The surface that this nanobody covered on the ribosomal processing cysteine protease Prp was built from helix, strand and loop. It mixed aliphatic and aromatic side chains with charged ones, mostly acidic.

Target sequence: MIYVLVAPDRIRVSGHANTAPKGSDIVCAAVSALTLTLIRGLKEIAGMLLYESVESGNICIEWQTVNDTGKALIDTWFLGICGVAENCPCINFIDE

Starting nanobody (VHH): AVQLQASGGGFVQPGGSLRLSCAASGFTFSIYRRGWFRQAPGKEREFVSAIGRTRQFIQYADSVKGRFTISRDNSKNTVYLQMNSLRAEDTATYYCAASQLIFSVEAGEFDYWGQGTQVTVSS

A model of the two together, with the target as the first chain:
């Protein structure tokens, strides 16, 4: 299971999809690519200051302020995650 | 396809209360925000309130703060608007709406709309 938390000041993506043999999990790869791209976009395009922890199976980012570019990037990322989730019941959206 | 059904409108005296409900069907876990808009005759549709998947994402228009409360029951896929201390200016057709976006507050950012329910506040 992959767990996705979205709060006004943070995002956490944790867990594993377990949809394929070890090393070929395309759902984990898709979620990771979307999330790592988001992190780069927030820093390099939106110019946001992030506090981040990126480990295998656990990505957490936090911010104090979000600007309009950051909001658009987060919304775009969320649309991508939802698209992956439509084809896999292994993604769970959680509250705190 | 997602469908939204608003209900609970009616006539009420000034100072009274109504509770609106918006039930959703057609299943999508991607719907993050649910909201209420209202439109009086001859006026533009205006934002009333929105709630995200978590209660941390609750917003109200200034004109309704302290009087209206939005809530969400995910087990019934239903959003509620408790309207207290109603005034004549609250008279409008109330529309519920839904968005896949996290930060939506403008009408154009909502993808799905219900038919509306009439609220009339008159002495």
């Amino acid at each position: 299971m992959i767990y996705v938390l979205v709060a006004p000041d943070r995002i956490r993506v944790s867990g594993h999809a377990n949809t394929a043999p070890k090393g070929s999990d395309i759902v984990c790869a898709a979620v990771s690519a979307l999330t790592l791209t988001l992190i780069r976009g927030l820093k390099e395009i939106a110019g946001m200051l992030l506090y981040e922890s990126v480990e295998s199976g656990n990505i957490c980012i936090e911010w104090q302020t979000v600007n309009d570019t950051g909001k658009a990037l987060i919304d775009t990322w969320f649309l991508g995650i939802c698209g992956v989730a439509e084809n896999c019941p292994c993604i769970n959206f959680i509250d705190e | 396809a997602v469908q939204l059904q608003a209900s609970g409108g009616g006539f009420v005296q000034p100072g009274g209360s109504l509770r609106l409900s918006c039930a959703a069907s057609g299943f999508t876990f991607s719907i993050y925000r649910r909201g209420w808009f209202r439109q009086a005759p001859g006026k533009e549709r205006e934002f009333v309130s929105a709630i995200g998947r978590t209660r941390q994402f609750i917003q109200y228009a200034d004109s309704v703060k302290g009087r209206f409360t939005i809530s969400r029951d995910n087990s019934k896929n239903t959003v509620y608007l408790q309207m207290n201390s109603l005034r004549a200016e609250d008279t409008a057709t109330y529309y519920c709406a839904a968005s896949q976006l996290i930060f939506s507050v403008e009408a154009g950012e909502f993808d799905y709309w219900g038919q509306g329910t009439q609220v009339t506040v008159s002495s």

All structures and outcomes came from computational prediction, and none was measured at the bench. Residues are numbered sequentially along each chain, without an antibody numbering scheme.

At the start, the binder's CDR2 lay over target Val6, Ala7 and Pro8 and reached Phe93 and Asp95. CDR3 covered the target's helical stretch from Lys71 to Leu79, while CDR1 met target Ala85 and Glu86. Each variant changed binder residues in the baseline, the best design up to that point.

Ser30Asp + Phe57Thr changed a CDR1 serine with no stable contact and a CDR2 ring that rested on target Val6, Ala7 and Pro8. The predicted loss was large. The variant could not be placed on the target with confidence, perhaps because threonine was too small to cover that nonpolar patch.

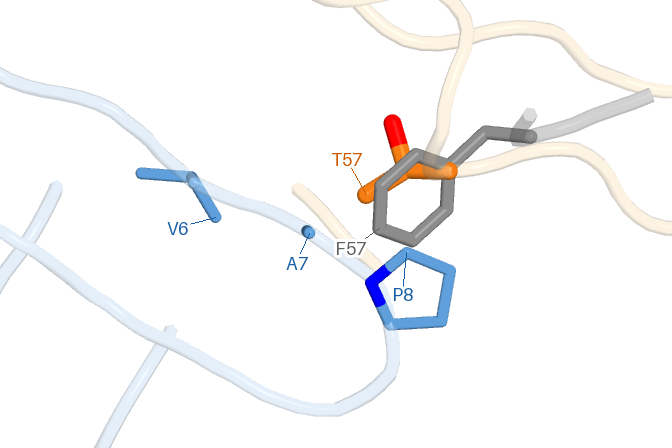
Phe57Thr beside target Val6, Ala7 and Pro8, with the old side chain gray, the new one orange and target residues blue. Each close-up shows one of several predicted models, with close polar atoms joined by dashes; the description keeps to bonds found in a majority of the models.

Phe57Tyr + Phe103Lys added a hydroxyl to the same ring and replaced a CDR3 phenylalanine lying against target Lys71 and Ile74. The pair was predicted to diminish binding sharply, and no reliable pose emerged. A lysine near target Lys71 could have been repelled, although the hydroxyl may also have been costly.

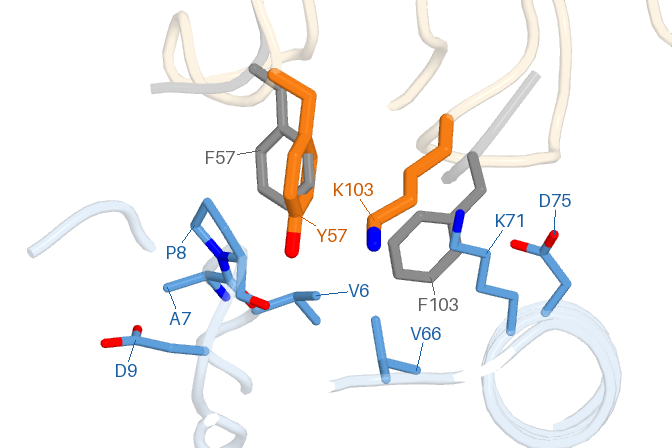
Phe57Tyr + Phe103Lys laid onto the earlier pose, with target Val6, Pro8, Lys71 and Asp75.

Tyr32Met + Phe57Gly altered a CDR1 residue without a steady partner and removed the side chain covering target Val6 to Pro8. By the score, this variant was far inferior. Its placement was uncertain, plausibly because glycine offered no packing surface and loosened CDR2.

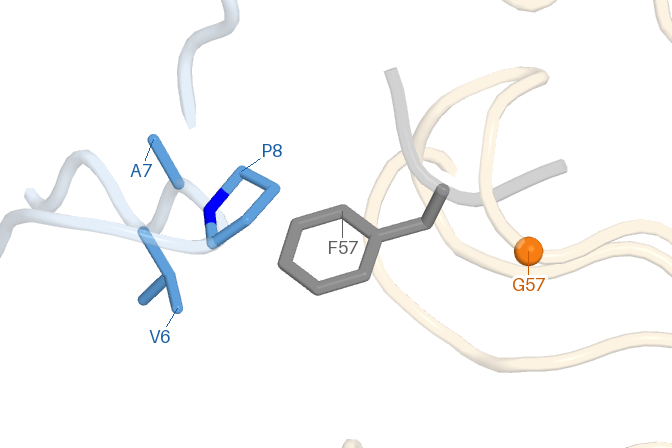
Phe57Gly with target Val6, Ala7 and Pro8.

Arg53Trp + Ile102Leu changed a CDR2 arginine that lay on target Phe93, and a CDR3 isoleucine that touched target Val6 and Phe78 while its backbone hydrogen-bonded to Asp75. The pair was predicted to boost binding and became the baseline. Leu102 kept the isoleucine's contacts and Trp53 had no consistent partner, so the contacts at these positions did not explain the gain.

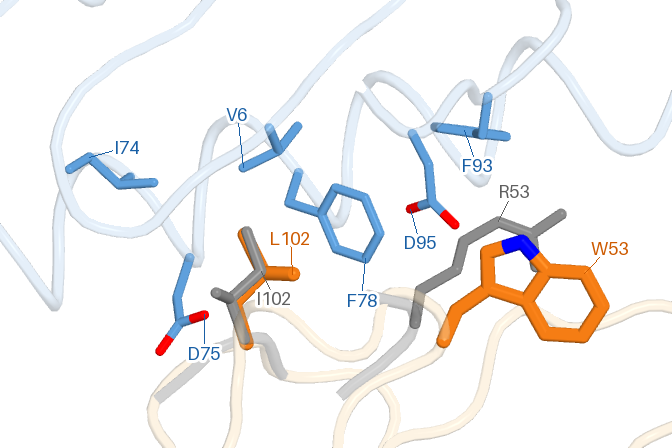
Arg53Trp + Ile102Leu among target Val6, Asp75, Phe78 and Phe93.

Phe29Tyr + Ser104Arg changed a CDR1 ring resting on target Glu86 and a CDR3 serine with no regular contact. A predicted loss followed. Arg104 made a backbone hydrogen bond to target Asp75, but Tyr29 only grazed Glu86. The new bond may not have repaid the weaker CDR1 packing.

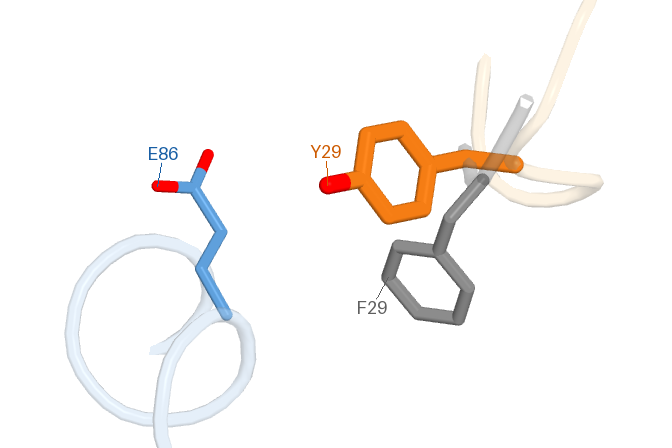
Phe29Tyr beside target Glu86, with the old binder laid onto the new pose.

Thr54Arg + Phe103Gln replaced a CDR2 threonine that touched target Asp95, along with the CDR3 ring. In this baseline, Phe103 lay against target Lys71, Ile74 and Asp75, and its backbone hydrogen-bonded to Asp75. The variant scored as far inferior and had no dependable pose. Polar glutamine was probably a poor substitute for the ring, though the arginine could have contributed.

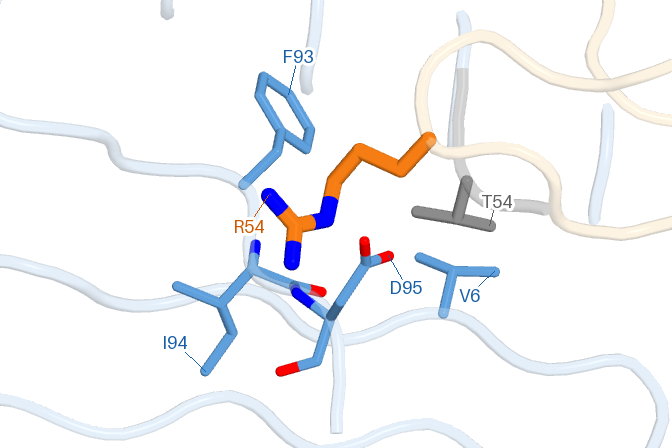
Thr54Arg laid onto the earlier pose, near target Val6, Phe93 and Asp95.

Phe57Val + Phe103Leu put aliphatic side chains in place of the rings on target Val6 to Pro8 and on target Lys71, Ile74 and Asp75. The result was a large predicted loss, with no trustworthy model of the complex. Both replacements were nonpolar, which suggested that at least one site also needed a ring's size or flatness.

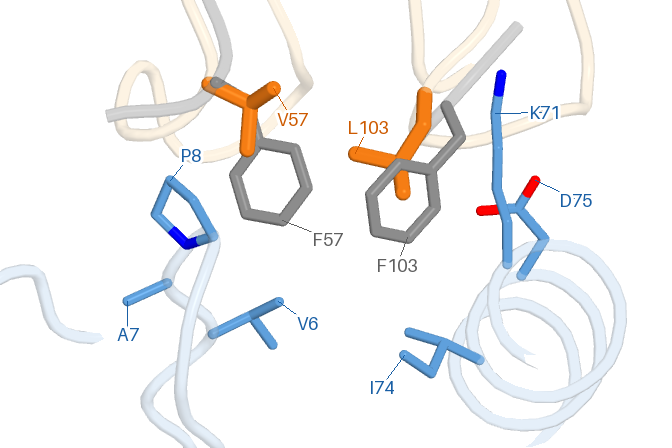
Phe57Val + Phe103Leu with target Val6, Pro8, Lys71 and Ile74.

Ile31Val + Leu101Tyr shortened a CDR1 residue on target Phe78 and Phe93 and enlarged a CDR3 residue on target Asp75 and Leu79. These changes were predicted to diminish binding greatly. Val31 touched target Cys82 and Phe93, Tyr101 kept only Asp75, and binder Phe103 lost its packing and hydrogen bond with Asp75. The bulkier tyrosine may have displaced CDR3 from its seat on the helix.

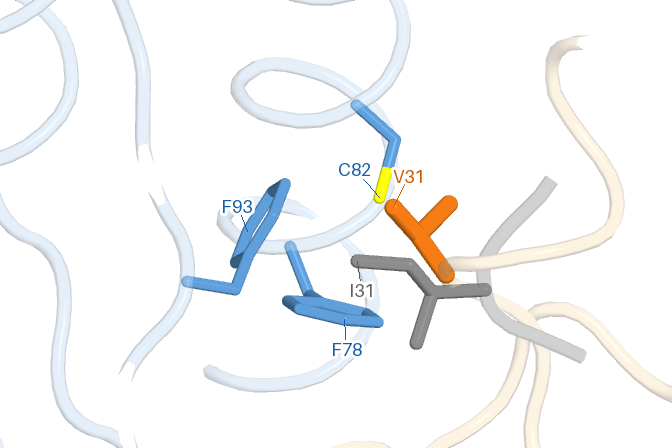
Ile31Val with target Phe78, Cys82 and Phe93.

Phe29Lys + Phe103Glu put charges in place of the ring on target Glu86 and the ring on target Lys71, Ile74 and Asp75. The predicted loss was severe, and the binding mode was unresolved. Glutamate would have brought negative charge close to Asp75 while giving up aromatic packing, a likely penalty.

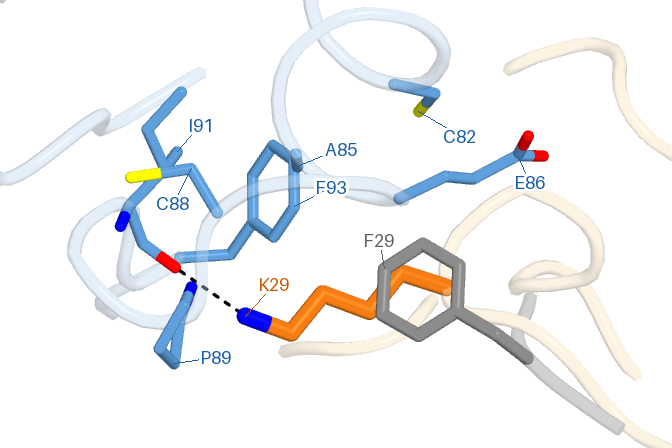
Phe29Lys near target Cys82, Ala85, Glu86 and Phe93.

Thr54Arg + Gln100Tyr changed the threonine on target Asp95 and a CDR3 glutamine that brushed target Phe78, Leu79 and Glu86. The score rated it far inferior. Yet Arg54 formed a salt bridge with Asp95, and Tyr100 settled against Leu79. These contacts left the loss unexplained, and showed that a modelled salt bridge was no guarantee of improvement.

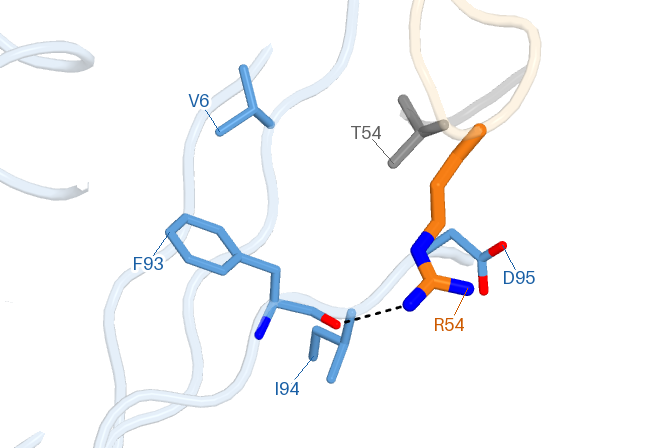
Thr54Arg with target Val6, Phe93, Ile94 and Asp95.

Gln100Arg + Leu101Gly changed that lightly engaged glutamine and the leucine lying on target Asp75 and Leu79. A large loss was predicted. Arg100 found no lasting partner, and Gly101 scarcely reached Asp75. Elsewhere, binder Ile31 left target Phe93, binder Gln56 left target Pro8, and binder Phe103 lost its backbone hydrogen bond. Such scattered effects suggested that the whole binder had shifted.

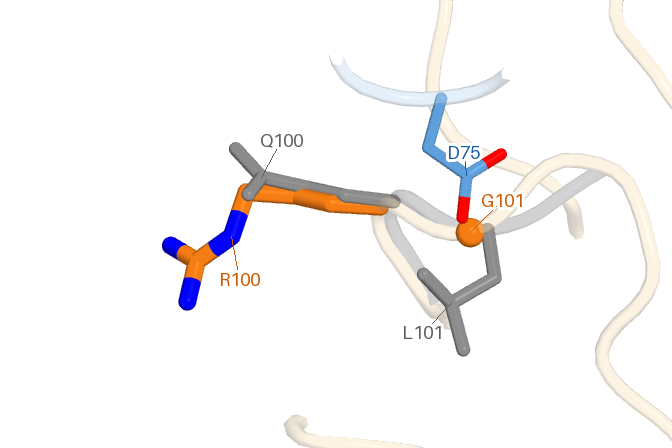
Gln100Arg + Leu101Gly near target Asp75, with the old binder laid onto the new pose.

Thr54Asn + Leu102His replaced the threonine on target Asp95 and the leucine on target Val6 and Phe78. The combination was predicted to diminish binding strongly. Asn54 hydrogen-bonded to the Val6 backbone, and His102 retained the leucine's contacts. Binder Trp53 and Gln56 gained target Ile94 and Ala7, respectively, while binder Phe103 stopped packing against Asp75. One possible cost was placing a polar imidazole between nonpolar side chains.

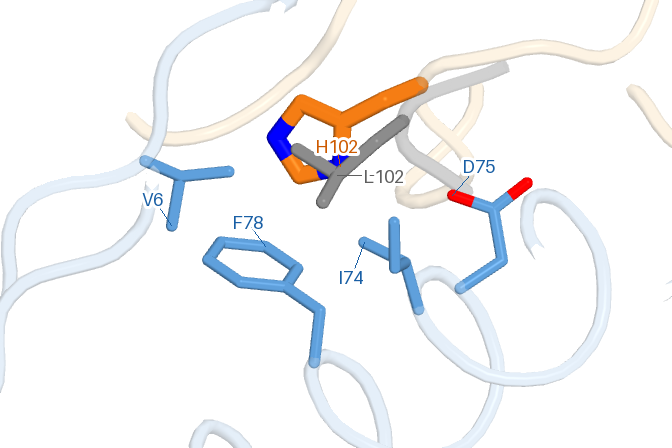
Leu102His with target Val6, Ile74, Asp75 and Phe78.

Ile31Leu + Leu102Arg changed two neighbors of target Phe78, the first also touching target Phe93 and the second target Val6. This variant was far inferior by the score, and its pose remained in doubt. A long, charged side chain probably suited the nonpolar site of binder residue 102 poorly.

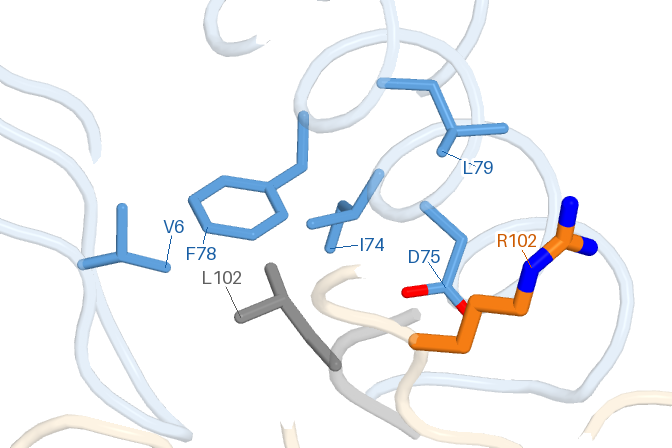
Leu102Arg laid onto the earlier pose, among target Val6, Asp75, Phe78 and Leu79.

Leu101Met + Phe103Ile changed the CDR3 leucine on target Asp75 and Leu79 and the ring on target Lys71, Ile74 and Asp75. It brought a heavy predicted loss and no convincing pose. Hydrophobicity alone again seemed insufficient, since flexible methionine and β-branched isoleucine both differed in shape from what they replaced.

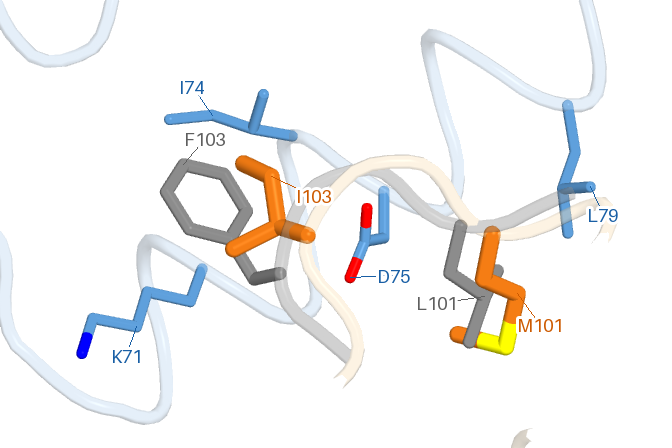
Leu101Met + Phe103Ile laid onto the earlier pose, with target Lys71, Ile74, Asp75 and Leu79.

Gln56Arg + Leu102Tyr altered a CDR2 glutamine on target Pro8 and the leucine on target Val6 and Phe78. Predicted binding was greatly diminished, and the binder could not be positioned reliably. Tyrosine may have been too large or too polar there, but the arginine's share was unknown.

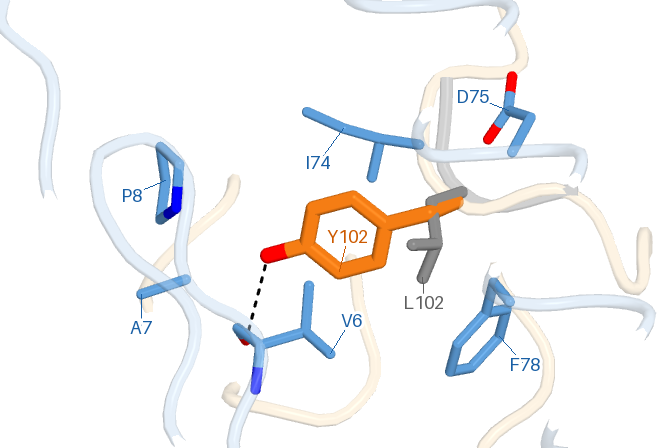
Leu102Tyr with target Val6, Pro8, Asp75 and Phe78.

Thr54Asn + Gln100Glu changed the threonine on target Asp95 and the glutamine that skimmed target Phe78, Leu79 and Glu86. The predicted gain was large, and both changes joined Trp53 and Leu102 in the baseline. Asn54 again hydrogen-bonded to the target's Val6 backbone, binder Gln56 gained target Ala7, and Glu100 only brushed Phe78 and Leu79. The bond may have secured CDR2 against the strand, although neither change was tested alone. Its presence here also pointed to histidine as the likelier problem in Thr54Asn + Leu102His.

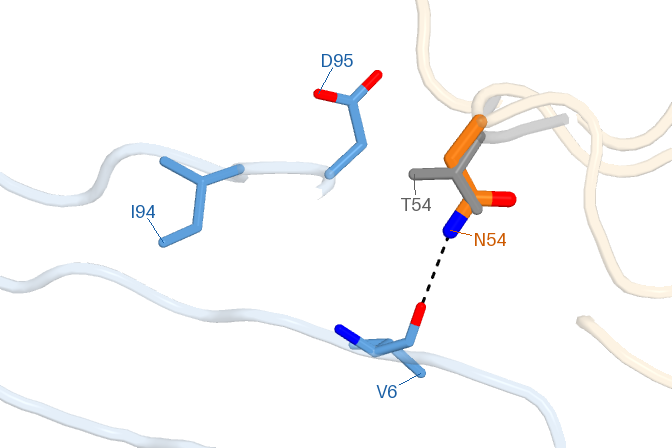
Thr54Asn with target Val6, Ile94 and Asp95.

Phe57Ser + Leu102Phe removed the ring on target Val6 to Pro8 and introduced one at the position touching target Val6 and Phe78. Against the new baseline, it scored as far inferior. Phe102 kept the leucine's contacts and extended to target Ala7 and Pro8, but Ser57 hardly met Pro8, and binder Gln56 lost Ala7. A ring supplied from CDR3 apparently could not stand in for the one in CDR2.

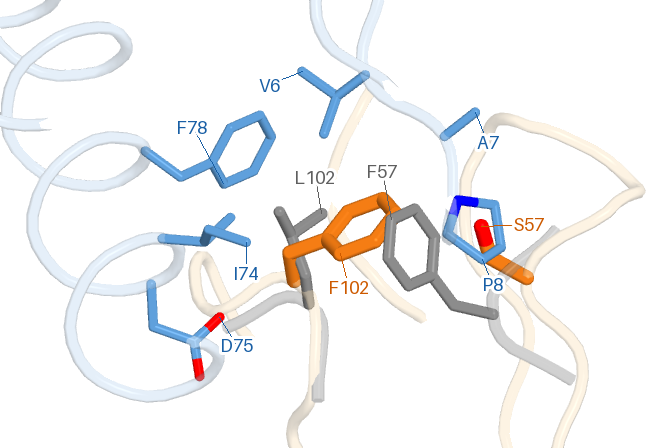
Phe57Ser + Leu102Phe with target Val6, Ala7, Pro8 and Phe78.

Phe57Leu + Glu100Pro changed the same CDR2 ring and the glutamate lightly touching target Phe78 and Leu79. The outcome was a predicted loss. Leu57 reached only target Pro8, Pro100 leaned on Leu79, and binder Ile31 lost Phe78. Target Asp95 gained packing from binder Asn54 and a salt bridge from binder Arg55, which seemingly did not make up for the nonpolar contacts given up.

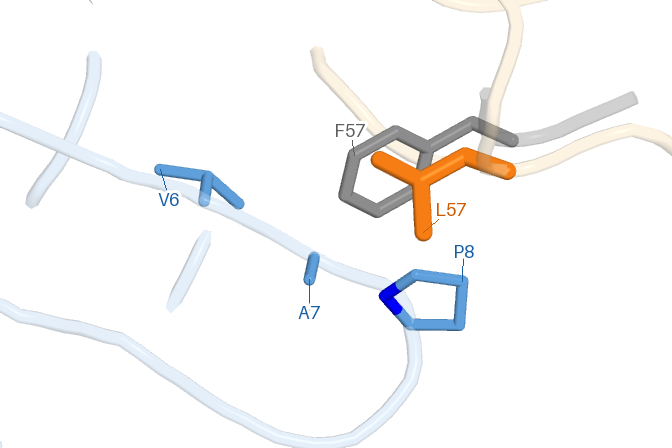
Phe57Leu with target Val6, Ala7 and Pro8.

Ile31Arg + Trp53Phe changed an isoleucine that now touched target Phe78, Cys82 and Phe93, and a tryptophan that now lay on Phe78. The variant was superior by the score and was carried forward. Arg31 kept only Phe93, whereas Phe53 nestled against target Val6, Phe78 and Phe93. The smaller ring may have fitted this nonpolar cluster better, though its effect could not be separated from the arginine's.

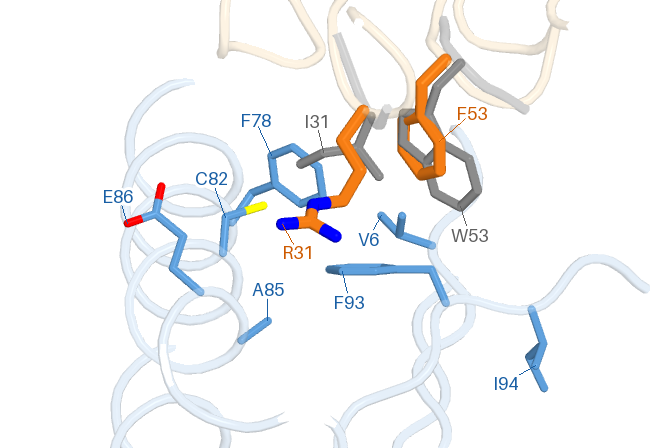
Ile31Arg + Trp53Phe among target Val6, Phe78, Cys82 and Phe93.

That variant was the best overall, and far superior to the start by the score. It carried Ile31Arg + Arg53Phe + Thr54Asn + Gln100Glu + Ile102Leu, and its interface was predicted with confidence.

Final nanobody: AVQLQASGGGFVQPGGSLRLSCAASGFTFSRYRRGWFRQAPGKEREFVSAIGFNRQFIQYADSVKGRFTISRDNSKNTVYLQMNSLRAEDTATYYCAASELLFSVEAGEFDYWGQGTQVTVSS

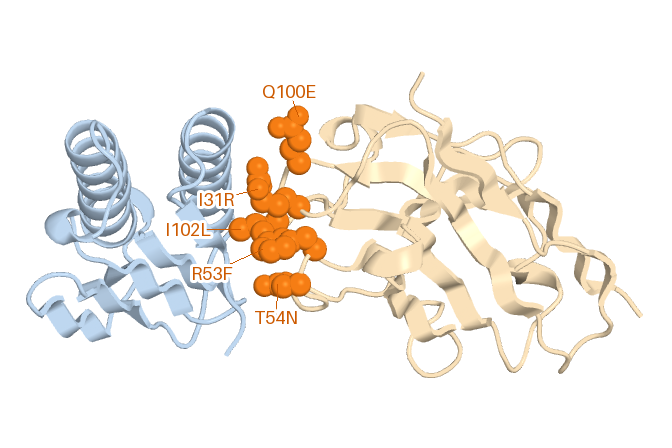
The whole final complex, with the target pale blue, the binder pale orange and side chains that differ from the start as orange spheres.

Taken together, the predictions favored a binder with phenylalanine at position 57, over target Val6, Ala7 and Pro8, and at 103, against target Lys71, Ile74 and Asp75. Every variant that replaced either ring was inferior, though each carried a second change. In CDR3 they also favored leucine at 101, on target Asp75 and Leu79, and leucine at 102, on target Phe78, with the backbones of binder residues 102 and 103 hydrogen-bonded to Asp75.

In CDR2, the preferred arrangement had phenylalanine at 53 among target Val6, Phe78 and Phe93, asparagine at 54 bonded to the Val6 backbone, and glutamine at 56 on target Ala7 and Pro8. Binder Arg31 and Glu100 accompanied predicted gains, but their own contributions were unclear. The predictions disfavored designs with small or aliphatic substitutes for the rings at 57 and 103, charged or polar side chains at 102 or 103, a ring at 102, a reshaped residue at 101, or arginine at 54, even when it formed a salt bridge.